Minibinder design against the ACB domain of Arabidopsis ACBP4

The target was the ACB domain of acyl-CoA-binding domain-containing protein 4 from Arabidopsis thaliana.

Target sequence: YPERFYAAASYVGLDGSDSSAKNVISKFPDDTALLLYALYQQATVGPCNTPKPSAWRPVEQSKWKSWQGLGTMPSIEAMRLFVKILEEDDPGWYS

Starting minibinder, 63 residues: MSERKRRLLRYLESFAEVMMEIIMARIREARRSGGRDEEEVEEAIERFIRLIRRLYRLAMEDD

The predicted pose of the binder on its target:
């Protein structure tokens, strides 16, 4: 559901809403954070439509490649997967 | 196999390629630093394997 996804995105700090929430994303391993970022972009923007970032920015390239790899995944599927990953890593997030 | 499961497995392959590039970069850094980061590289590989298993399980469990 969209409401559950928006709550999850706000909790981890990916929607830019609350500075206290930004520390939650730092608790996840780098690979999980990369996956959550990609799913957030797919859910809110859709399939990757931006050019590949400069080779001088390897972190941005990794984010872009992860998002690009989701292909044509529908937004609702990306939202559900985002929430499922969060629930497994932090089951109390929606308390 | 359903189209949704096929898409998730396809993504699993793509995500694994991205993570392999990150791990290889960390291995190169560990070699340049004389091996000081070996424990960090081992931890990153273990986390990568667990995340891949998780994505595969999610692809097979849900419609």
């Amino acid at each position: 559901y969209p409401e559950r996804f928006y709550a999850a995105a706000s909790y981890v700090g990916l929607d830019g809403s609350d500075s206290s929430a930004k520390n939650v994303i730092s608790k996840f391993p780098d690979d999980t954070a990369l996956l959550l970022y990609a799913l957030y972009q797919q859910a809110t923007v859709g399939p990757c439509n931006t050019p590949k970032p400069s080779a001088w920015r390897p972190v941005e390239q990794s984010k872009w490649k992860s998002w690009q790899g989701l292909g044509t995944m529908p937004s609702i599927e990306a939202m559900r997967l985002f929430v499922k990953i969060l629930e497994e890593d932090d089951p109390g997030w929606y308390s | 196999m359903s189209e949704r499961k096929r898409r998730l497995l396809r993504y699993l392959e793509s995500f694994a390629e991205v993570m392999m590039e990150i791990i290889m970069a960390r291995i190169r850094e560990a070699r340049r630093s004389g091996g000081r980061d070996e424990e960090e590289v081992e931890e990153a590989i273990e986390r990568f394997i667990r995340l891949i298993r998780r994505l595969y399980r999610l692809a097979m469990e849900d419609d």

The site was mostly helical, with a hydrophobic patch of Leu35, Leu70 and Leu81 bordered by charged residues, including Asp31, Lys65, Glu77, Glu88 and Asp89. The binder laid two helices across it. All structures and binding outcomes here came from computation rather than experiment.

Round 1. The predicted affinity conferred by Y11M, in the binder's first helix, trailed that of the starting design. Tyr11 had rested against target Leu35, Gly69 and Leu70 and hydrogen-bonded to Ser66. Methionine lacked both the ring and the hydroxyl, a plausible cost, although the variant could not be placed reliably.

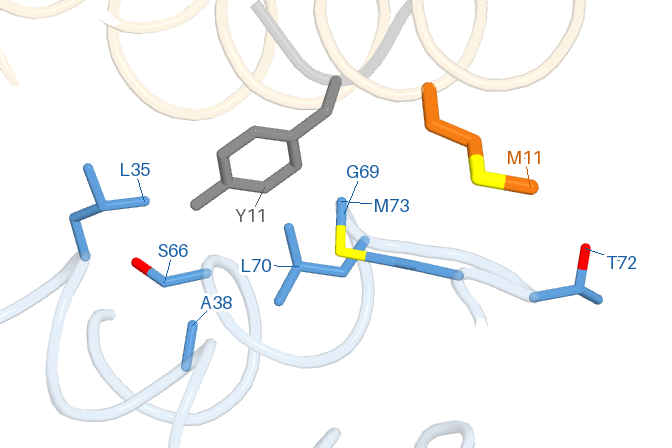
Y11M, with the old side chain gray, the new one orange, and target residues including Leu35, Ser66 and Leu70 blue. These views use one predicted model apiece and draw its polar contacts as dashes; the text goes by what most predictions agree on, which may be fewer bonds.

Round 2. The R7K variant's modelled affinity for the target was roughly maintained. Arg7, in the first helix, had touched target Pro74 and formed a salt bridge with Glu77, whereas lysine found no lasting partner. Binder Tyr11 traded several contacts for target Met73, and binder Asp63 reached target Arg80, perhaps compensating. The starting design was kept.

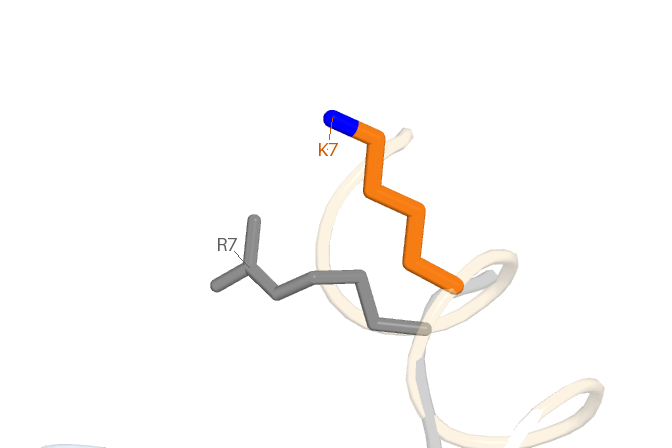
R7K, with the old binder laid onto the new pose and no target residue close enough to draw.

Round 3. Binding after Y11L was predicted to be far weaker. No dependable pose emerged. Like methionine, leucine could not replace tyrosine's hydrogen bond to target Ser66, suggesting that hydrophobicity alone was insufficient here.

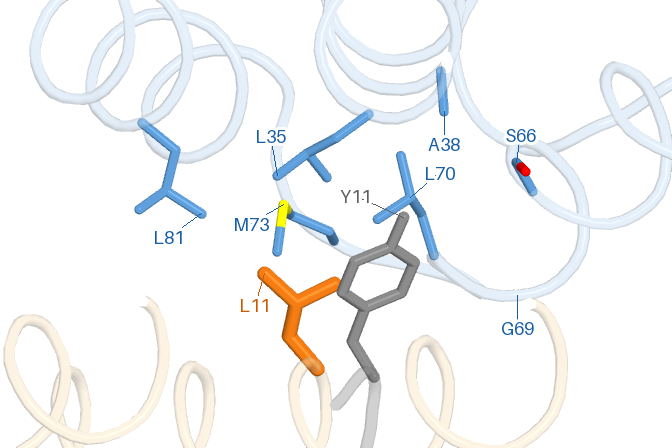
Y11L among target residues including Leu35, Ser66, Leu70 and Leu81.

Round 4. The combination of V18K, M19E and F48N worsened computed binding and left the pose uncertain. In the first helix, Val18 had contacted target Ser62 and Lys65, and Met19 target Asp31. Second-helix Phe48 had made a backbone hydrogen bond with that aspartate. Lysine near Lys65 and glutamate near Asp31 may have caused repulsion, but neither was tested alone.

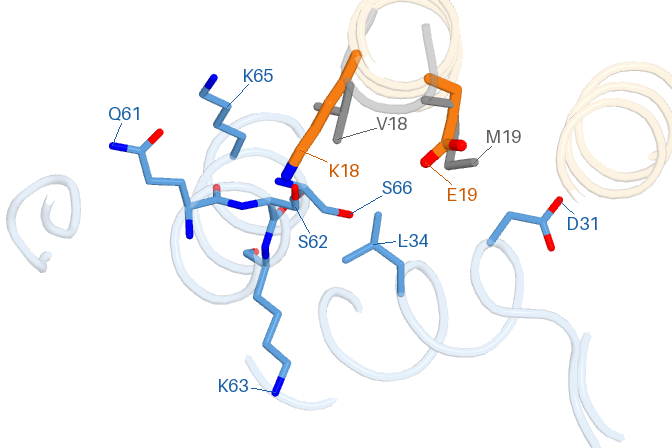
V18K and M19E laid onto the earlier pose, near target Asp31, Ser62 and Lys65.

Round 5. The expected affinity conferred by Y11K, V18L and R57N fell far below that of the starting design. The replacements put a charge where tyrosine had met target leucines, enlarged binder residue 18, and removed a second-helix salt bridge to target Glu88. Their shares in the loss were unknown, and no trustworthy pose was found.

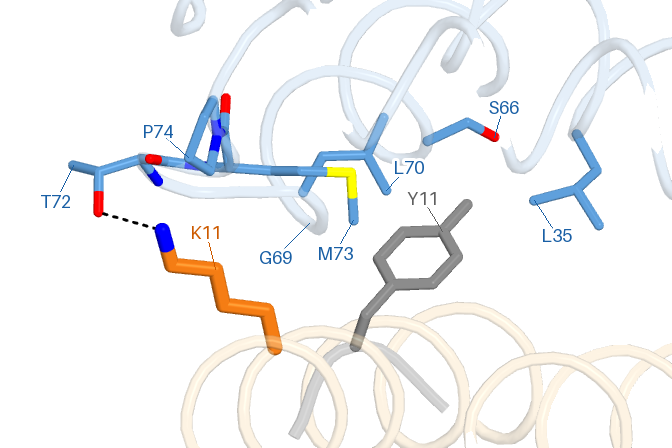
Y11K with target residues including Leu35, Ser66, Leu70 and Met73.

Round 6. The R54N variant's predicted affinity decreased sharply. Arg54, in the second helix, had formed salt bridges with target Glu88 and Asp89. The new pose was unresolved, but a short, neutral asparagine probably could not serve this acidic pair as a long, positive arginine had.

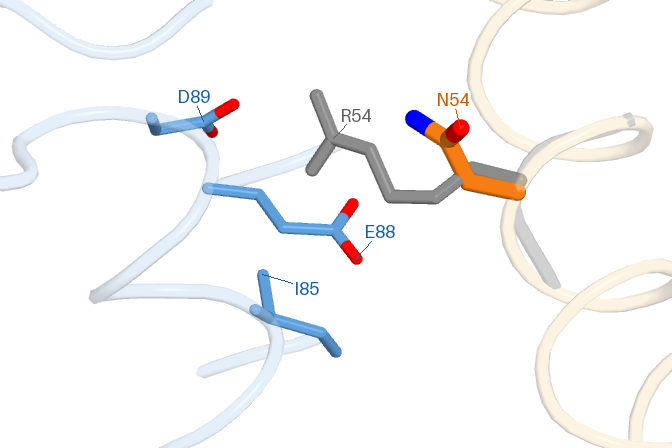
R54N laid onto the earlier pose, beside target Ile85, Glu88 and Asp89.

Round 7. Modelled binding after Y11N was stronger. Asparagine gave up tyrosine's contacts, instead hydrogen-bonding to target Thr72 and the backbone of Leu70 and Met73 while leaning on Met73. Its compact, neutral amide apparently suited the polar groups where the target's helix became a loop. Nearby, binder Leu8 gained contact with target Met73 and Glu77, and binder Arg7 lost its salt bridge. Y11N was carried forward.

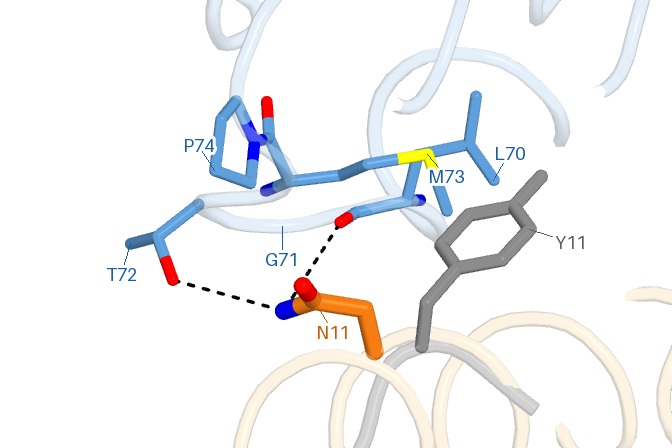
Y11N, with the old binder laid onto the new pose, beside target Leu70, Thr72 and Met73.

Round 8. Taken together, V18S, D37S and L55F improved predicted binding. In the second helix, Phe55 kept leucine's contacts with target Leu35 and Leu81 and added Leu70 and Met73, plausibly filling the hydrophobic patch better. Where valine had touched target Lys65 and Gly69, Ser18 hydrogen-bonded to the Lys65 backbone. Binder loop residue 37 stayed out of contact. All three were kept, their individual contributions unknown.

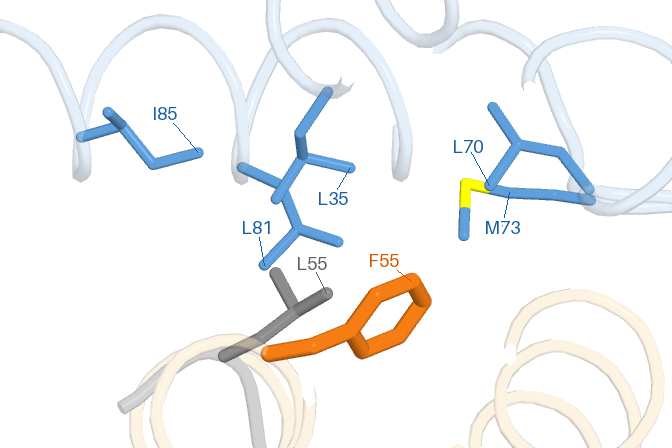
L55F with target Leu35, Leu70, Met73, Leu81 and Ile85.

Round 9. The computed affinity conferred by A16G trailed that of the best design so far. Neither residue made steady contact with the target. Glycine may have loosened the first helix, and among several shifts elsewhere, binder Phe55 lost touch with target Leu35.

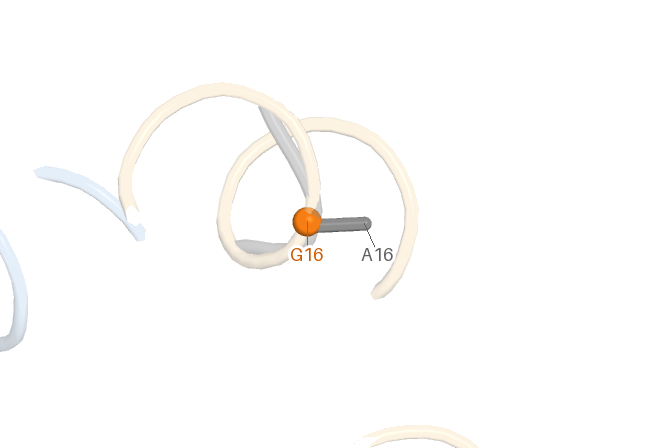
A16G, with no target residue near enough to draw.

Round 10. With S14V, F15T and S18D, all in the first helix, predicted affinity decreased greatly and no reliable pose remained. Phe15 had nestled against target Leu35, Ser66, Gly69 and Leu70, while the two serines had hydrogen-bonded to the backbone of Gly69 and Lys65. Losing the ring, losing the hydroxyls or placing a carboxylate near the target backbone could each have contributed.

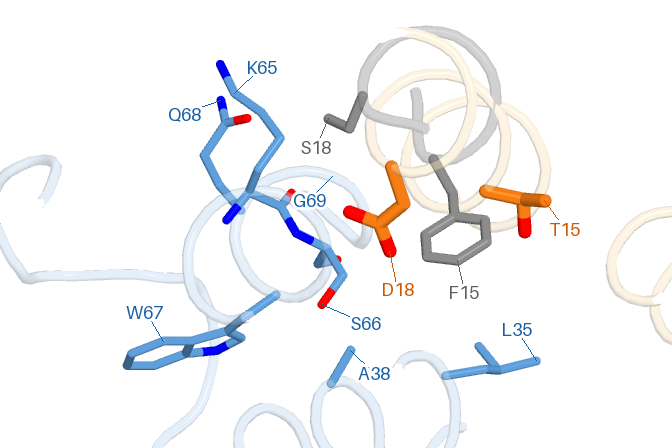
F15T and S18D laid onto the earlier pose, near target Leu35, Lys65, Ser66 and Gly69.

Round 11. Binding after R47Q was expected to be weaker. Arg47, in the second helix, had only grazed target Asp31, and glutamine sat against it, so the contacts did not explain the loss. Removing a positive charge near an aspartate may have mattered.

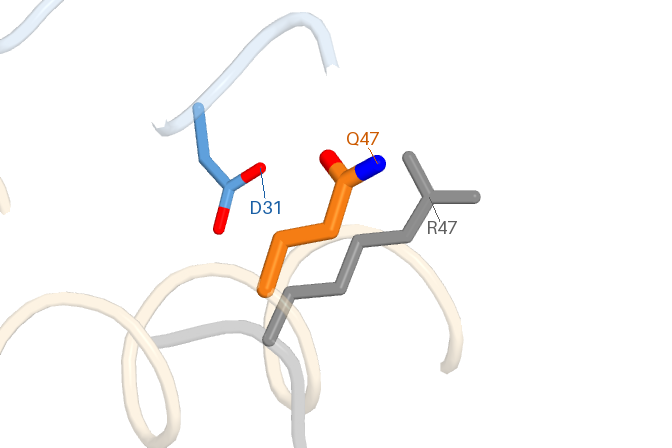
R47Q beside target Asp31.

Round 12. Next came I22M, which worsened modelled binding. Ile22, in the first helix, had contacted target Ser62 and Lys65, but methionine kept only Ser62. Amid other shifts, binder Phe55 again lost target Leu35. The branched, less flexible isoleucine may have seated the helix better.

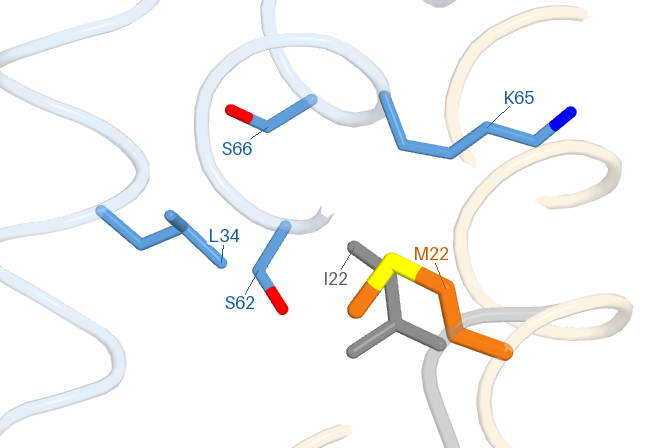
I22M with target Leu34, Ser62, Lys65 and Ser66.

Round 13. The predicted affinity conferred by S18Q, M19V, R57H and L58Y lagged far behind that of the best design so far. Gln18 lost the hydrogen bond to target Lys65, Val19 the packing against Leu34, and His57 the salt bridge to Glu88. Tyr58 left leucine's place against target Lys84, Ile85 and Glu88 for Glu77, Arg80 and Leu81. Binder Glu21 and Asp63 also lost salt bridges. Collectively, the losses seemingly outweighed the new contacts.

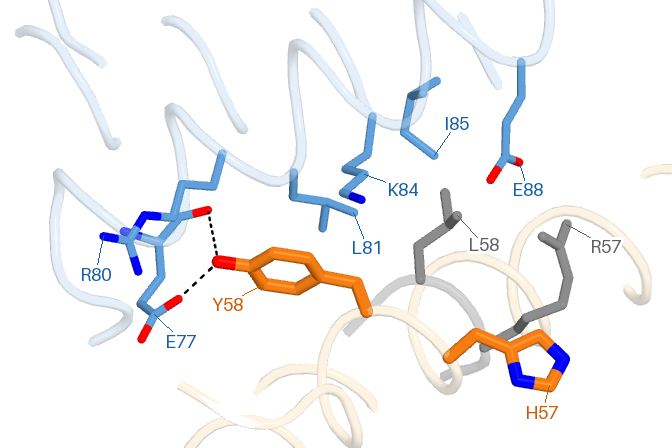
L58Y and R57H with target residues including Glu77, Arg80, Lys84 and Glu88.

Round 14. With S33A, R36M and F48Y, computed affinity increased. Binder residues 33, in the first helix, and 36, in the loop, had no steady target partner before or after. Tyr48 merely brushed target Asp31, which phenylalanine had no longer engaged. The benefit may have been indirect: binder Ile22 reached target Ser66, and binder Arg54 hydrogen-bonded to the backbone of target Ile85. All three replacements were retained.

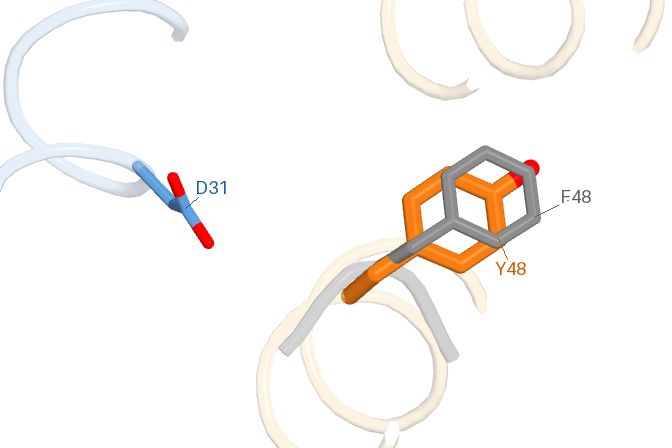
F48Y beside target Asp31.

Round 15. Predicted binding after E61Q was about the same. In the binder's tail, a salt bridge to target Lys84 became a hydrogen bond, suggesting that a neutral polar partner sufficed. The best design so far stayed unchanged.

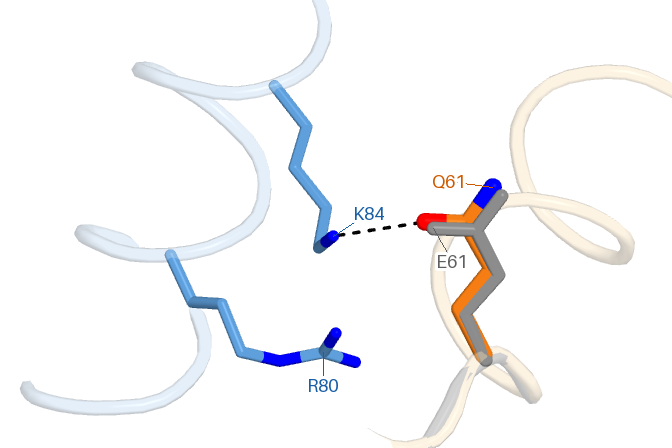
E61Q with target Arg80 and Lys84.

Round 16. The set S14G, I23V, E29A and E61Q improved modelled binding and was kept. Gln61 exchanged the salt bridge to target Lys84 for a hydrogen bond and added a backbone hydrogen bond with Arg80. In the first helix, Gly14 lost serine's bond to target Gly69, Val23 lost a faint contact with Asp31, and residue 29 remained unengaged, while binder Met19 regained target Asp31. Since E61Q alone had changed little, the other replacements probably contributed, though the contacts did not show clearly how.

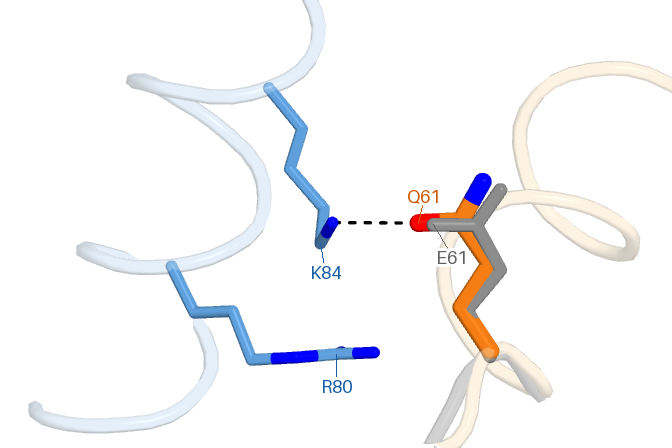
E61Q near target Arg80 and Lys84.

The round 16 design was the best overall, with a confidently modelled interface and far stronger predicted binding than the start. It carried Y11N, S14G, V18S, I23V, E29A, S33A, R36M, D37S, F48Y, L55F and E61Q.

Final sequence: MSERKRRLLRNLEGFAESMMEIVMARIRAARRAGGMSEEEVEEAIERYIRLIRRFYRLAMQDD

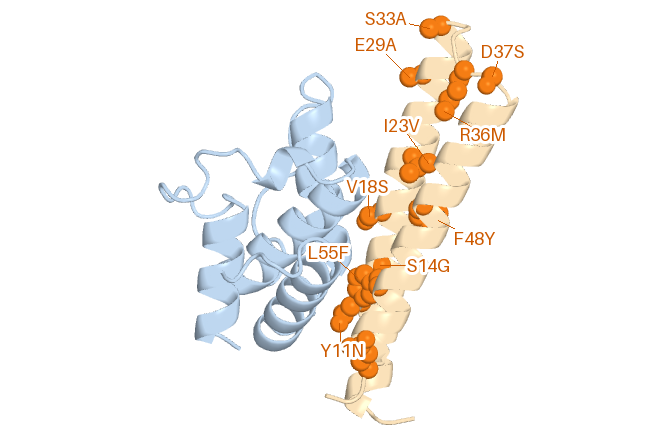
The final complex, with the target pale blue, the binder pale orange and side chains that differ from the start as orange spheres.

The predictions favored a hydrophobic center, with binder Phe15 and Phe55 over target Leu35 and Leu70, flanked by binder Met19, Ile22, Leu51 and Leu58. Beside it, they favored small, neutral polar side chains, Asn11 and Ser18, bonding to the target backbone at Leu70 and Lys65. At the rim they favored complementary charges: binder Arg54 and Arg57 at the acidic Glu88 and Asp89 patch, Glu21 facing target Lys65, and Asp63 facing target Arg80 and Lys84. Single replacements supported Asn11, Ala16, Ile22, Arg47 and especially Arg54, while the other preferences rested on combined changes or modelled contacts. The predictions disfavored methionine or leucine at binder position 11, glycine at 16, methionine at 22, and neutral amides at 47 or 54. More tentatively, they argued against shrinking Phe15 or placing like charges beside target Asp31 and Lys65.